# Editing an antibody against a Providencia vermicola enzyme

Our target was an AMP-binding enzyme from Providencia vermicola.

Target sequence, possibly a single domain: MESLLIDHPSIKDVSVVGIPDYLLGEKIKAYIITFSEEILTLQQIRKYLLDKSVVWHKLPDQIEVVSSFEYTLVGKINKKAIR

Starting antibody Fv, numbered sequentially along each chain: VH: EVQLVESGGGLVQPGGSLRLSCVASGFTFSSSEMNWVRQAPGKGLEWLSYINSGGDVIYYADSVKGRFTISRDNAKNSMYLQMNSLRAEDTAVYYCVRYEYDKEISPTYKFFGSWGQGTLVTVSS VL: DIVMTQSPLSLPVTPGEPASISCRSSQSLLDDGDNYLDWYLQKPGQSPQLLIYLASIRYSGVPDRFSGSGSGTDFTLKISRVEAEDVGVYYCMQSYSPPTFGQGTRLEIK

In silico complex, binder last:
Amino acid sequence: MESLLIDHPSIKDVSVVGIPDYLLGEKIKAYIITFSEEILTLQQIRKYLLDKSVVWHKLPDQIEVVSSFEYTLVGKINKKAIR
Amino acid sequence: EVQLVESGGGLVQPGGSLRLSCVASGFTFSSSEMNWVRQAPGKGLEWLSYINSGGDVIYYADSVKGRFTISRDNAKNSMYLQMNSLRAEDTAVYYCVRYEYDKEISPTYKFFGSWGQGTLVTVSS
Amino acid sequence: DIVMTQSPLSLPVTPGEPASISCRSSQSLLDDGDNYLDWYLQKPGQSPQLLIYLASIRYSGVPDRFSGSGSGTDFTLKISRVEAEDVGVYYCMQSYSPPTFGQGTRLEIK
């Protein structure tokens, strides 16, 4: 999913994480850095991914546009710190 | 106990409009993803529409796109289907359907676990 | 749209005998080891109820005489010993994309 999202013309960087959900078990959330201040909606992202043949159940449940990501001490994106 | 109760069905002429309601109880409606499914008399099942918990993601089957509008009011535990430009082929029982899941088996897989009893829409001259 | 084709469309069975219903999809429903196919039963005068999800997992409360199998494009629902309460119309449904149903298989006691 991250590889498909990074190909989107408005997306500079992306991190997809599972968020614990008491009712569903896990929700899929995409943190997105855009090239500009443009607004991306969850509907637009889900449609883009559906058009790329992403499975119905693996589409993001949430998105959040952010300015930066935090990294672990070893240089990987700290997905647990993105909340 | 999970309950889904549809209402608003009836007899309508072609080209007319109806608004269906689904009132939910026995679960946290505002966290649930919901669907409409219909069944023409003596025929099979047809998925029509999906709405996510926040109401900001909506999908339609091609057969109803542009004519039907799904919505929800989480404060009233209710989902709606506004049906415009009705046709004879829209004659069906309309079901309110809740997505359920089994987090012990799959954290993300959802299925049609809860169905209402349905409300009949008849489109006829 | 993914087309779901069931066979047979009508299935008369003798009580106590096995039954088998086939479902084929117009494209593969397999992704990352999971098959995105569900089975539903609609008993006479009732709303549909879930039997099997992810091709092979029984929903809570479904008797173990029901089993699902298959992968990719070909799926089977089996009832090891048909009981009178099993009468109704059986539907497969794909959830790989926005859902579509098979045309249904009517199971009747002969």
């Amino acid at each position: 999913m991250e590889s498909l999202l990074i190909d989107h013309p408005s997306i500079k960087d992306v991190s997809v994480v599972g968020i614990p959900d008491y009712l569903l078990g896990e929700k899929i959330k995409a943190y997105i850095i855009t090239f500009s201040e443009e607004i991306l909606t969850l509907q637009q992202i889900r449609k883009y991914l559906l058009d790329k043949s992403v499975v119905w159940h693996k589409l993001p449940d949430q998105i959040e546009v952010v300015s930066s990501f935090e990294y672990t001490l070893v240089g990987k994106i700290n997905k647990k710190a993105i909340r | 106990e999970v309950q889904l109760v549809e209402s608003g069905g009836g007899l309508v002429q072609p080209g007319g409009s109806l608004r269906l309601s689904c009132v939910a109880s026995g679960f946290t409606f505002s966290s649930s993803e919901m669907n409409w499914v219909r069944q023409a008399p003596g025929k099979g099942l047809e998925w029509l529409s999906y709405i996510n918990s926040g109401g900001d993601v909506i999908y339609y089957a091609d057969s109803v796109k542009g004519r039907f509008t799904i919505s929800r009011d989480n404060a009233k535990n209710s989902m709606y289907l506004q049906m415009n430009s009705l046709r004879a082929e829209d004659t069906a029982v309309y079901y309110c359907v809740r997505y359920e899941y089994d987090k012990e088996i799959s954290p993300t897989y959802k299925f049609f676990g809860s169905w209402g009893q349905g409300t009949l829409v008849t489109v006829s001259s | 749209d993914i087309v779901m084709t069931q066979s047979p469309l009508s299935l008369p069975v003798t009580p106590g005998e096995p039954a088998s219903i086939s479902c084929r999809s117009s494209q593969s429903l397999l992704d990352d080891g999971d098959n995105y196919l569900d089975w539903y039963l609609q008993k006479p005068g009732q709303s549909p109820q879930l039997l099997i999800y992810l091709a092979s997992i029984r929903y809570s409360g479904v008797p173990d005489r029901f089993s699902g199998s298959g992968s990719g494009t070909d799926f089977t629902l089996k009832i090891s010993r048909v009981e009178a309460e099993d009468v109704g119309v059986y539907y497969c449904m794909q959830s790989y994309s926005p859902p579509t149903f098979g045309q249904g298989t009517r199971l009747e006691i002969k």

Every structure and binding effect here was computed rather than measured.

## 1. Heavy Y59E and light Y96P

Let's begin with two tyrosines. Heavy Y59 hydrogen-bonded to target R46 and lay against L50 and W56, while light Y96 touched target V55 and shared a backbone hydrogen bond with W56.

Replacing both was predicted to weaken binding, so the starting design remained our baseline. The glutamate formed a salt bridge with R46 and the proline kept the backbone bond, but their L50 and V55 contacts disappeared. The new charge pair probably could not repay that lost hydrophobic contact.

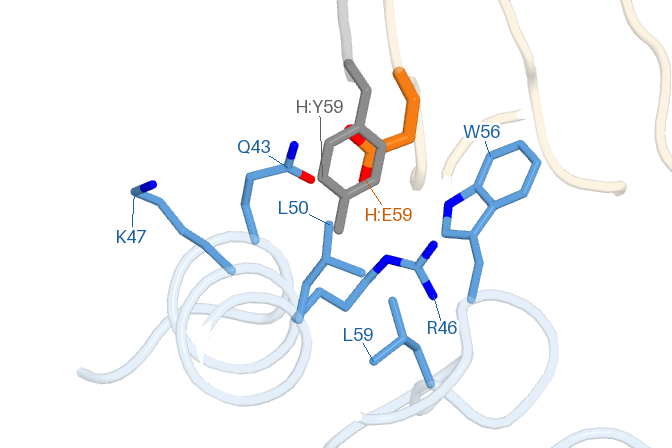
Heavy Y59E near target R46, L50 and W56, with the old side chain gray, the new one orange and target residues blue. Only one of the repeated predictions is pictured each time, with dashes for its possible hydrogen bonds; the description keeps to bonds found in a majority of the models.

## 2. Heavy D56T with light D32L, Y36T and S97N

Light D32 formed a salt bridge with target K58, and light Y36 rested on V55 and H57. Heavy D56 only grazed target L42 and Q43, as light S97 did W56.

This variant was predicted to bind far more weakly and was dropped. Its pose was too uncertain to interpret, though removing a salt bridge and an aromatic contact together is a plausible cause.

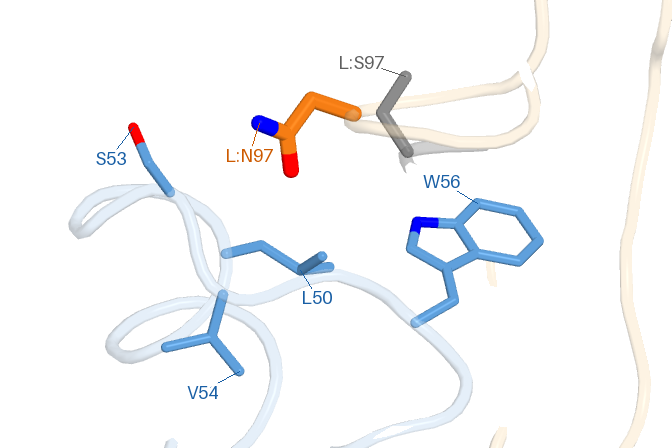
Light S97N near target L50, S53, V54 and W56.

## 3. Heavy Y99I and light P98K

Both positions faced target W56: heavy Y99 hydrogen-bonded to it, and light P98 nestled against it and L50.

The prediction was for weaker binding, and the baseline stood. Isoleucine, with no hydroxyl, merely brushed target L24, and the lysine found no stable partner. A charged side chain probably suits this hydrophobic patch poorly.

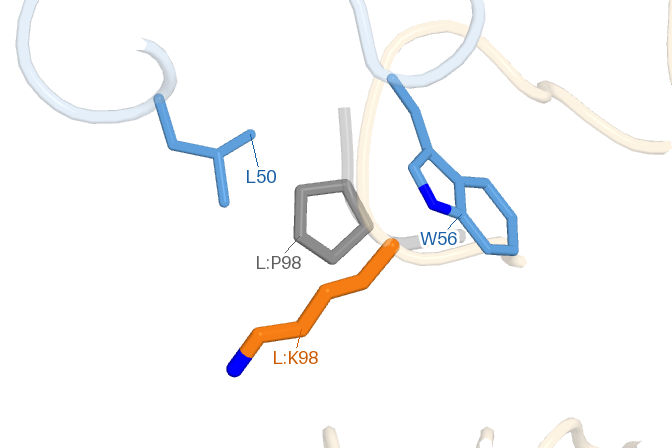
Light P98K beside target L50 and W56.

## 4. Heavy S31I and T108G

Now consider the target loop around L23. Heavy S31, in CDR-H1, scarcely reached that leucine, while heavy T108, in CDR-H3, touched target I28.

The pair was predicted to bind more tightly and became the baseline. The isoleucine settled against L23, and the glycine made a backbone hydrogen bond with target L24. Added hydrophobic contact and a closer backbone approach could each have helped.

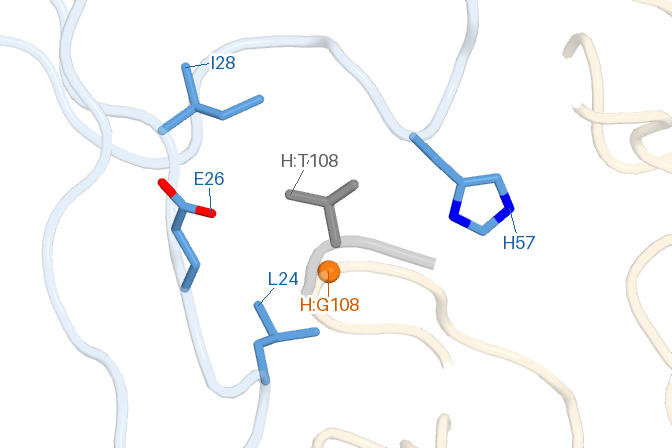
Heavy T108G near target L24, E26, I28 and H57.

## 5. Heavy S32M and I58T

Next door, heavy S32 also skimmed target L23. In CDR-H2, heavy I58 hydrogen-bonded to target Q43 through its backbone.

With these edits, the antibody was predicted to bind more tightly, and we carried both forward. Methionine now lay against L23, while threonine preserved the Q43 bond. Covering the leucine is a tempting explanation, but neither edit was tested alone.

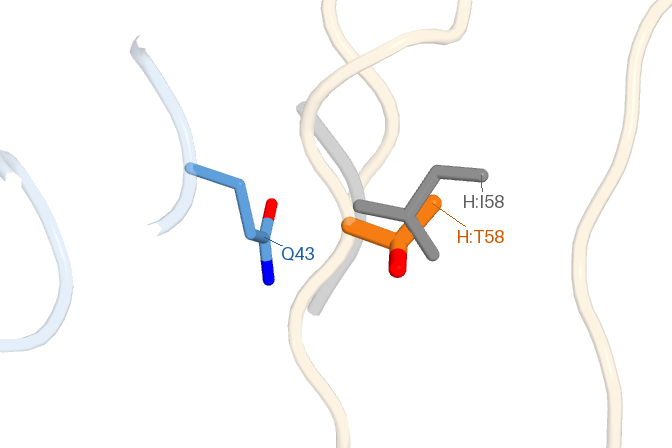
Heavy I58T beside target Q43.

## 6. Heavy M32S, D56E and K103P with light P98A

Heavy K103 stretched along target Y22 through G25, hydrogen-bonding to the Y22 backbone. Heavy M32 touched target L23, heavy D56 skirted L42 and Q43, and light P98 met L50 and W56.

Binding was predicted to be far weaker, so none was kept. Position 103 retained only L24, the serine hardly reached L23, the alanine lost L50, and the glutamate stayed peripheral. Shortening three contacting side chains probably left too much target uncovered.

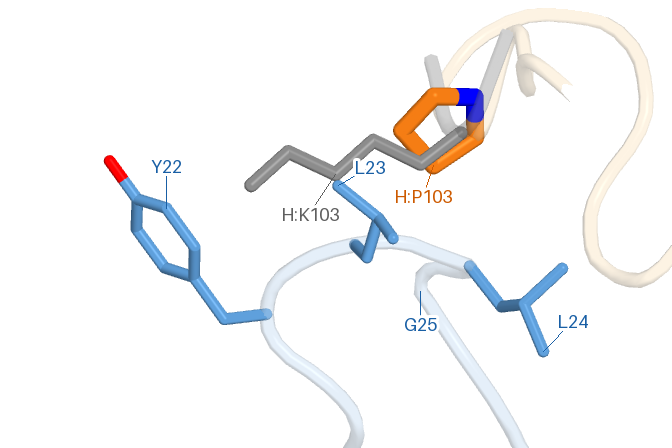
Heavy K103P along target Y22, L23, L24 and G25.

## 7. Heavy D56E and Y99F

These were conservative edits. Heavy D56 sat at the fringe of target L42 and Q43, and heavy Y99 hydrogen-bonded to W56.

The variant was predicted to bind more weakly than the baseline and was set aside. Glutamate added no contact, while phenylalanine touched W56 without the hydrogen bond. Light S95 also lost its bond to target H57. Together with variant 3, this suggests that the tyrosine hydroxyl mattered.

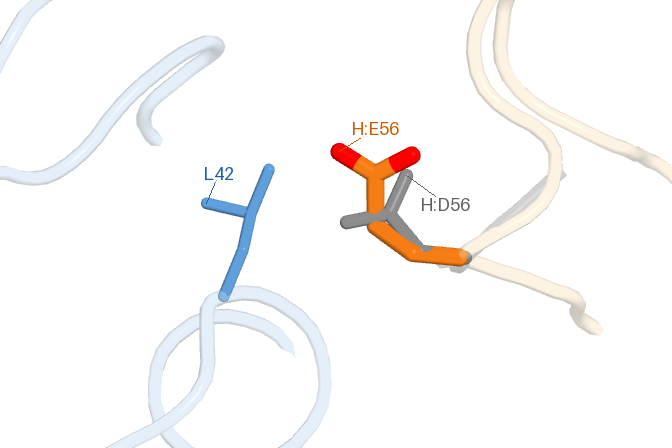
Heavy D56E beside target L42.

## 8. Heavy I31A, M32S, T58I and G108S

Here all four previously accepted positions changed. Heavy I31 and M32 touched target L23, while the backbones of heavy T58 and G108 bonded to target Q43 and L24, respectively.

Predicted binding weakened, and the baseline held. The Q43 bond survived, but the smaller CDR-H1 residues largely let go of L23, and position 108 lost its L24 bond. Those losses fit the idea that gripping this loop helps.

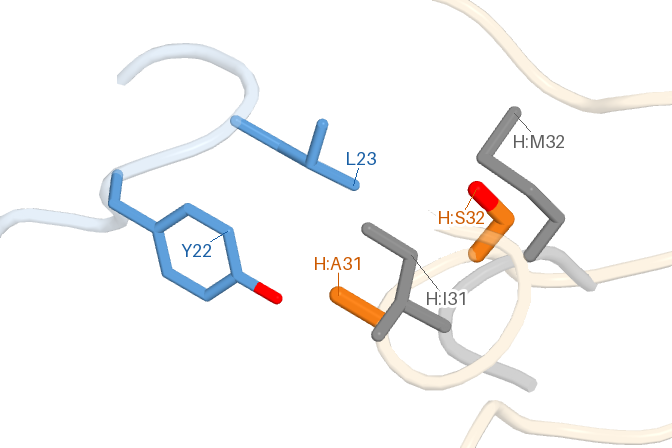
Heavy I31A and M32S near target Y22 and L23.

## 9. Heavy M32I and light P98Y

Heavy M32 lay against target L23, and light P98 against L50 and W56.

This variant was predicted to bind about as tightly as the baseline, which we retained. The tyrosine kept both contacts and added a hydrogen bond to target K47. However, the isoleucine only grazed L23, and heavy K110 lost its salt bridge with target D61. Gains and losses may have cancelled.

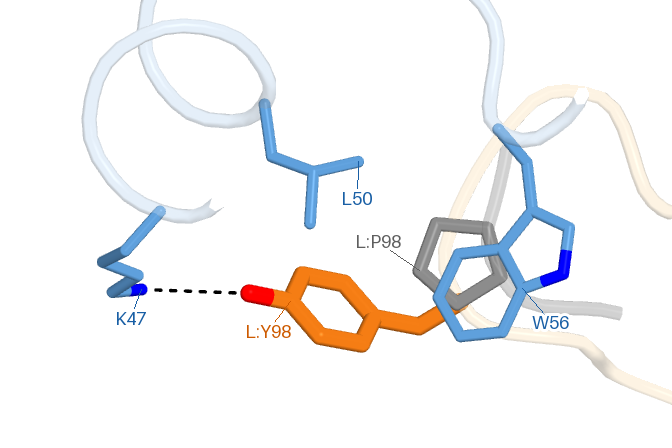
Light P98Y near target K47, L50 and W56.

## 10. Light P98M and P99W

Both of these CDR-L3 prolines touched target W56, and light P98 also reached L50.

The larger residues were predicted to bind more weakly and were not kept. Both still met W56, but the methionine missed L50. Extra bulk seemed a poor substitute for the prolines' fit, and removing them may also have loosened the loop.

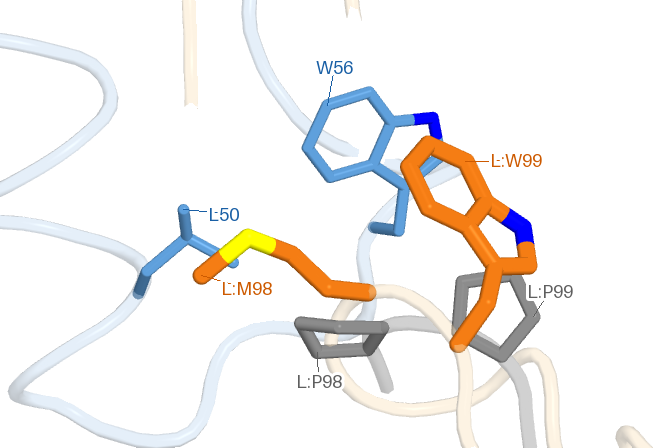
Light P98M and P99W beside target L50 and W56.

## 11. Heavy N52D and Y101N

Heavy N52 made only glancing contact with target L42, whereas heavy Y101 spanned L23 and L24.

Weaker binding was predicted, leaving the baseline unchanged. The aspartate remained marginal. The asparagine kept L24 and hydrogen-bonded to the L23 backbone, but no longer covered that leucine. A broad ring probably suits these two hydrophobic side chains better than a small amide does.

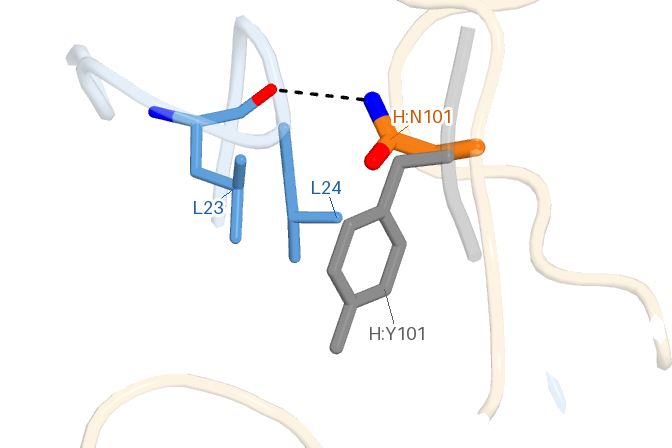
Heavy Y101N beside target L23 and L24.

## 12. Heavy D56P and light Y96L

Heavy D56 lay just within reach of target L42 and Q43. Light Y96 touched target V55 and bonded to the W56 backbone.

We passed over this variant, which was predicted to bind more weakly. Leucine preserved both interactions, and proline still brushed Q43, so the contacts do not explain the result.

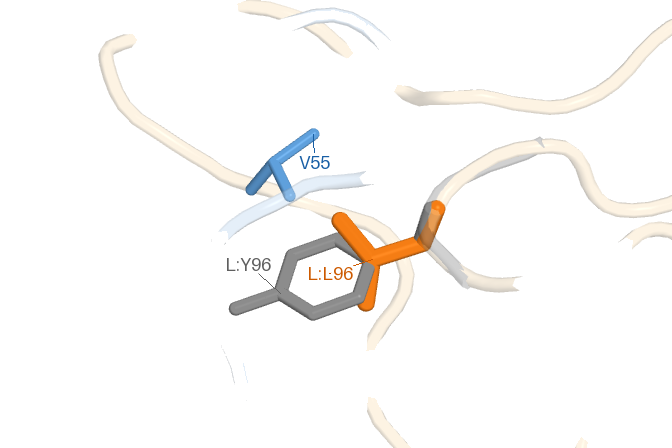
Light Y96L beside target V55.

## 13. Heavy V57N, Y59V and K103R with light S97L

Heavy V57 rested on target L42, Q43 and R46. Heavy Y59 bonded to R46 and touched L50 and W56. Heavy K103 followed target Y22 through G25, and light S97 grazed W56.

Together, these edits were predicted to bind more tightly, giving us a new baseline. Asparagine hydrogen-bonded to both Q43 and R46, valine kept L50 and W56, arginine preserved the lysine's contacts, and leucine reached target S53.

Notice that position 59 gave up its tyrosine yet held L50, unlike in variant 1. The amide at 57 plausibly took over the polar work, although no single edit can claim the gain.

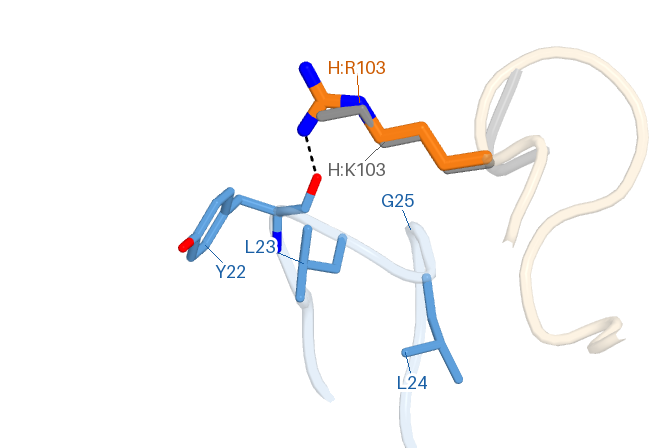
Heavy K103R along target Y22, L23, L24 and G25.

## 14. Heavy N57T and Y101V

Heavy N57 touched target L42 and bonded to Q43 and R46, while heavy Y101 covered L23 and L24.

The variant was predicted to bind more weakly, so both original residues stayed. Threonine touched Q43 and R46 without either hydrogen bond, and valine reached only L24. Both replacements probably lacked the necessary reach.

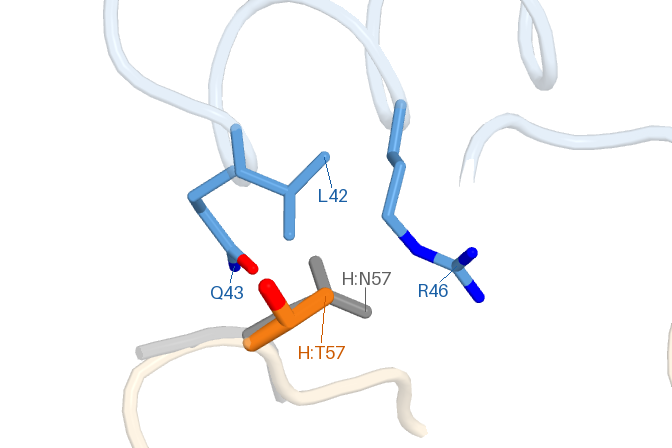
Heavy N57T near target L42, Q43 and R46.

## 15. Heavy R103P and G108T with light L97S and P98R

Heavy R103 and G108 held the target loop, bonding to the backbones of Y22 and L24. Light L97 touched target S53, and light P98 met L50 and W56.

Predicted binding was weaker, and we kept the baseline. Both loop bonds vanished, as did the S53 and L50 contacts and heavy K110's salt bridge with target D61. Any of these could have contributed; as in variant 6, proline at 103 touched only L24.

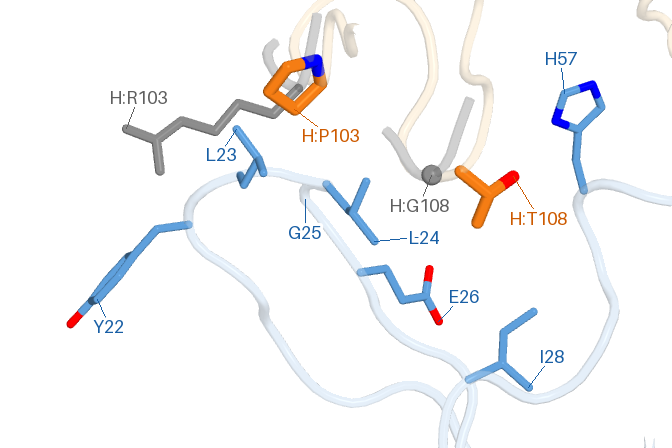
Heavy R103P and G108T near target Y22 through E26, I28 and H57.

## 16. Heavy Y50K and N57F

Heavy Y50 leaned on target W56, and heavy N57 hydrogen-bonded to Q43 and R46.

This pair was predicted to bind far more weakly and was discarded. The lysine still touched W56 but brought a positive charge close to R46, while phenylalanine could make neither hydrogen bond. Repulsion probably compounded the loss of polar partners.

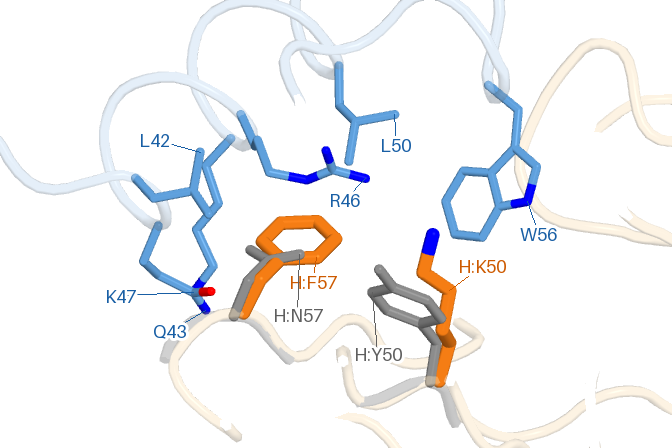
Heavy Y50K and N57F near target L42, Q43, R46 and W56.

## 17. Heavy Y109K with light S95L, Y96H and P98R

Heavy Y109 and light S95 both touched target H57, the serine also hydrogen-bonding to it. Light Y96 met target V55 and the W56 backbone, and light P98 met L50 and W56.

The prediction was weaker binding, so the baseline stayed. Histidine preserved position 96's contacts, but lysine hardly reached H57, leucine contacted W56 instead, and arginine lost L50. Leaving H57 with fewer partners was a likely cost.

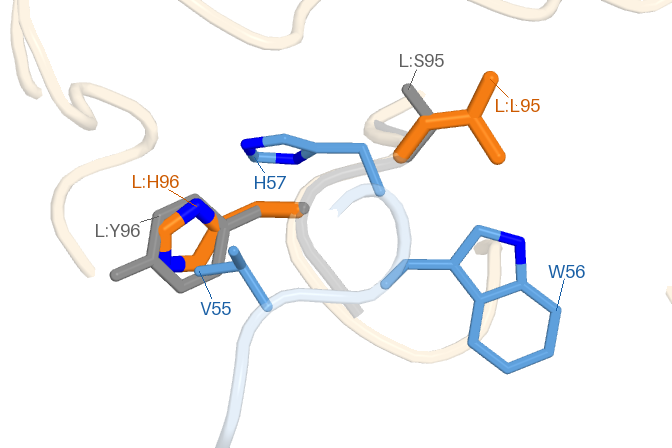
Light Y96H and S95L near target V55, W56 and H57.

## 18. Light D31Y and Y36H

In CDR-L1, light D31 touched target V55 and formed a salt bridge with K58. Light Y36 lay against V55 and H57.

Predicted binding was essentially unchanged, and neither edit was adopted. The new tyrosine rested on V55 and K58, while the histidine made only faint contact. Both salt bridges to K58, including light D32's, disappeared, so new contacts elsewhere or from the ring may have compensated.

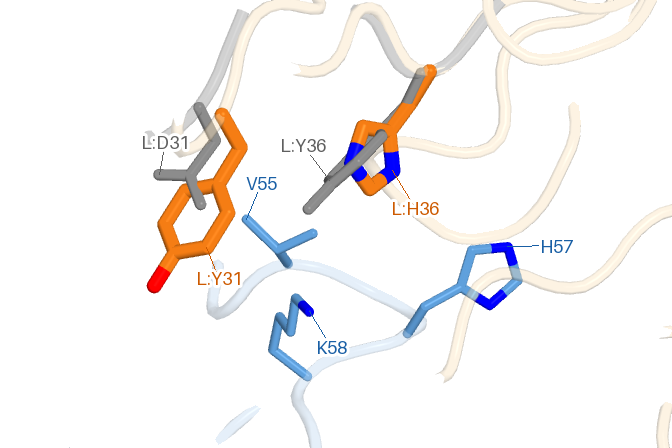
Light D31Y and Y36H near target V55, H57 and K58.

## The final design and what the target favors

The best design was variant 13, predicted to bind far more tightly than the start, with a confidently modelled interface. It carried heavy S31I, S32M, V57N, I58T, Y59V, K103R and T108G, plus light S97L.

Final sequence: VH: EVQLVESGGGLVQPGGSLRLSCVASGFTFSIMEMNWVRQAPGKGLEWLSYINSGGDNTVYADSVKGRFTISRDNAKNSMYLQMNSLRAEDTAVYYCVRYEYDREISPGYKFFGSWGQGTLVTVSS VL: DIVMTQSPLSLPVTPGEPASISCRSSQSLLDDGDNYLDWYLQKPGQSPQLLIYLASIRYSGVPDRFSGSGSGTDFTLKISRVEAEDVGVYYCMQSYLPPTFGQGTRLEIK

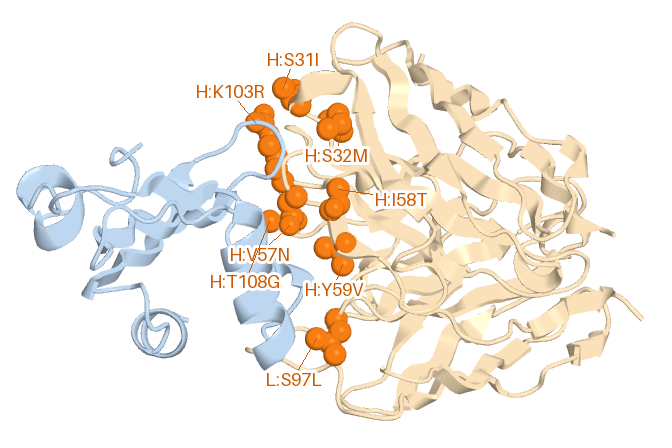
The final complex, with the target pale blue, the binder pale orange and side chains differing from the start as orange spheres.

So what should we take away? Edits always came in groups, so these preferences are inferences. Along target Y22 through G25, the predictions favored a hydrophobic residue at heavy 31, tyrosine at heavy 101, a long lysine or arginine at heavy 103, and glycine at heavy 108.

Around target L50 and W56, they favored uncharged contacts from heavy Y50 and V59 and light P98 and P99, with tyrosine a possible alternative at light 98. Polar groups were favored where they had partners: heavy N57 with target Q43 and R46, heavy Y99 with W56, and light S95 with H57, beside heavy Y109. Salt bridges to target D61 and K58 remained in the final design, though each was lost in a variant with little predicted change.

The predictions argued against shrinking the side chains along the L23 loop, placing positive charge at heavy 50 or light 98, and giving up contact with target L50.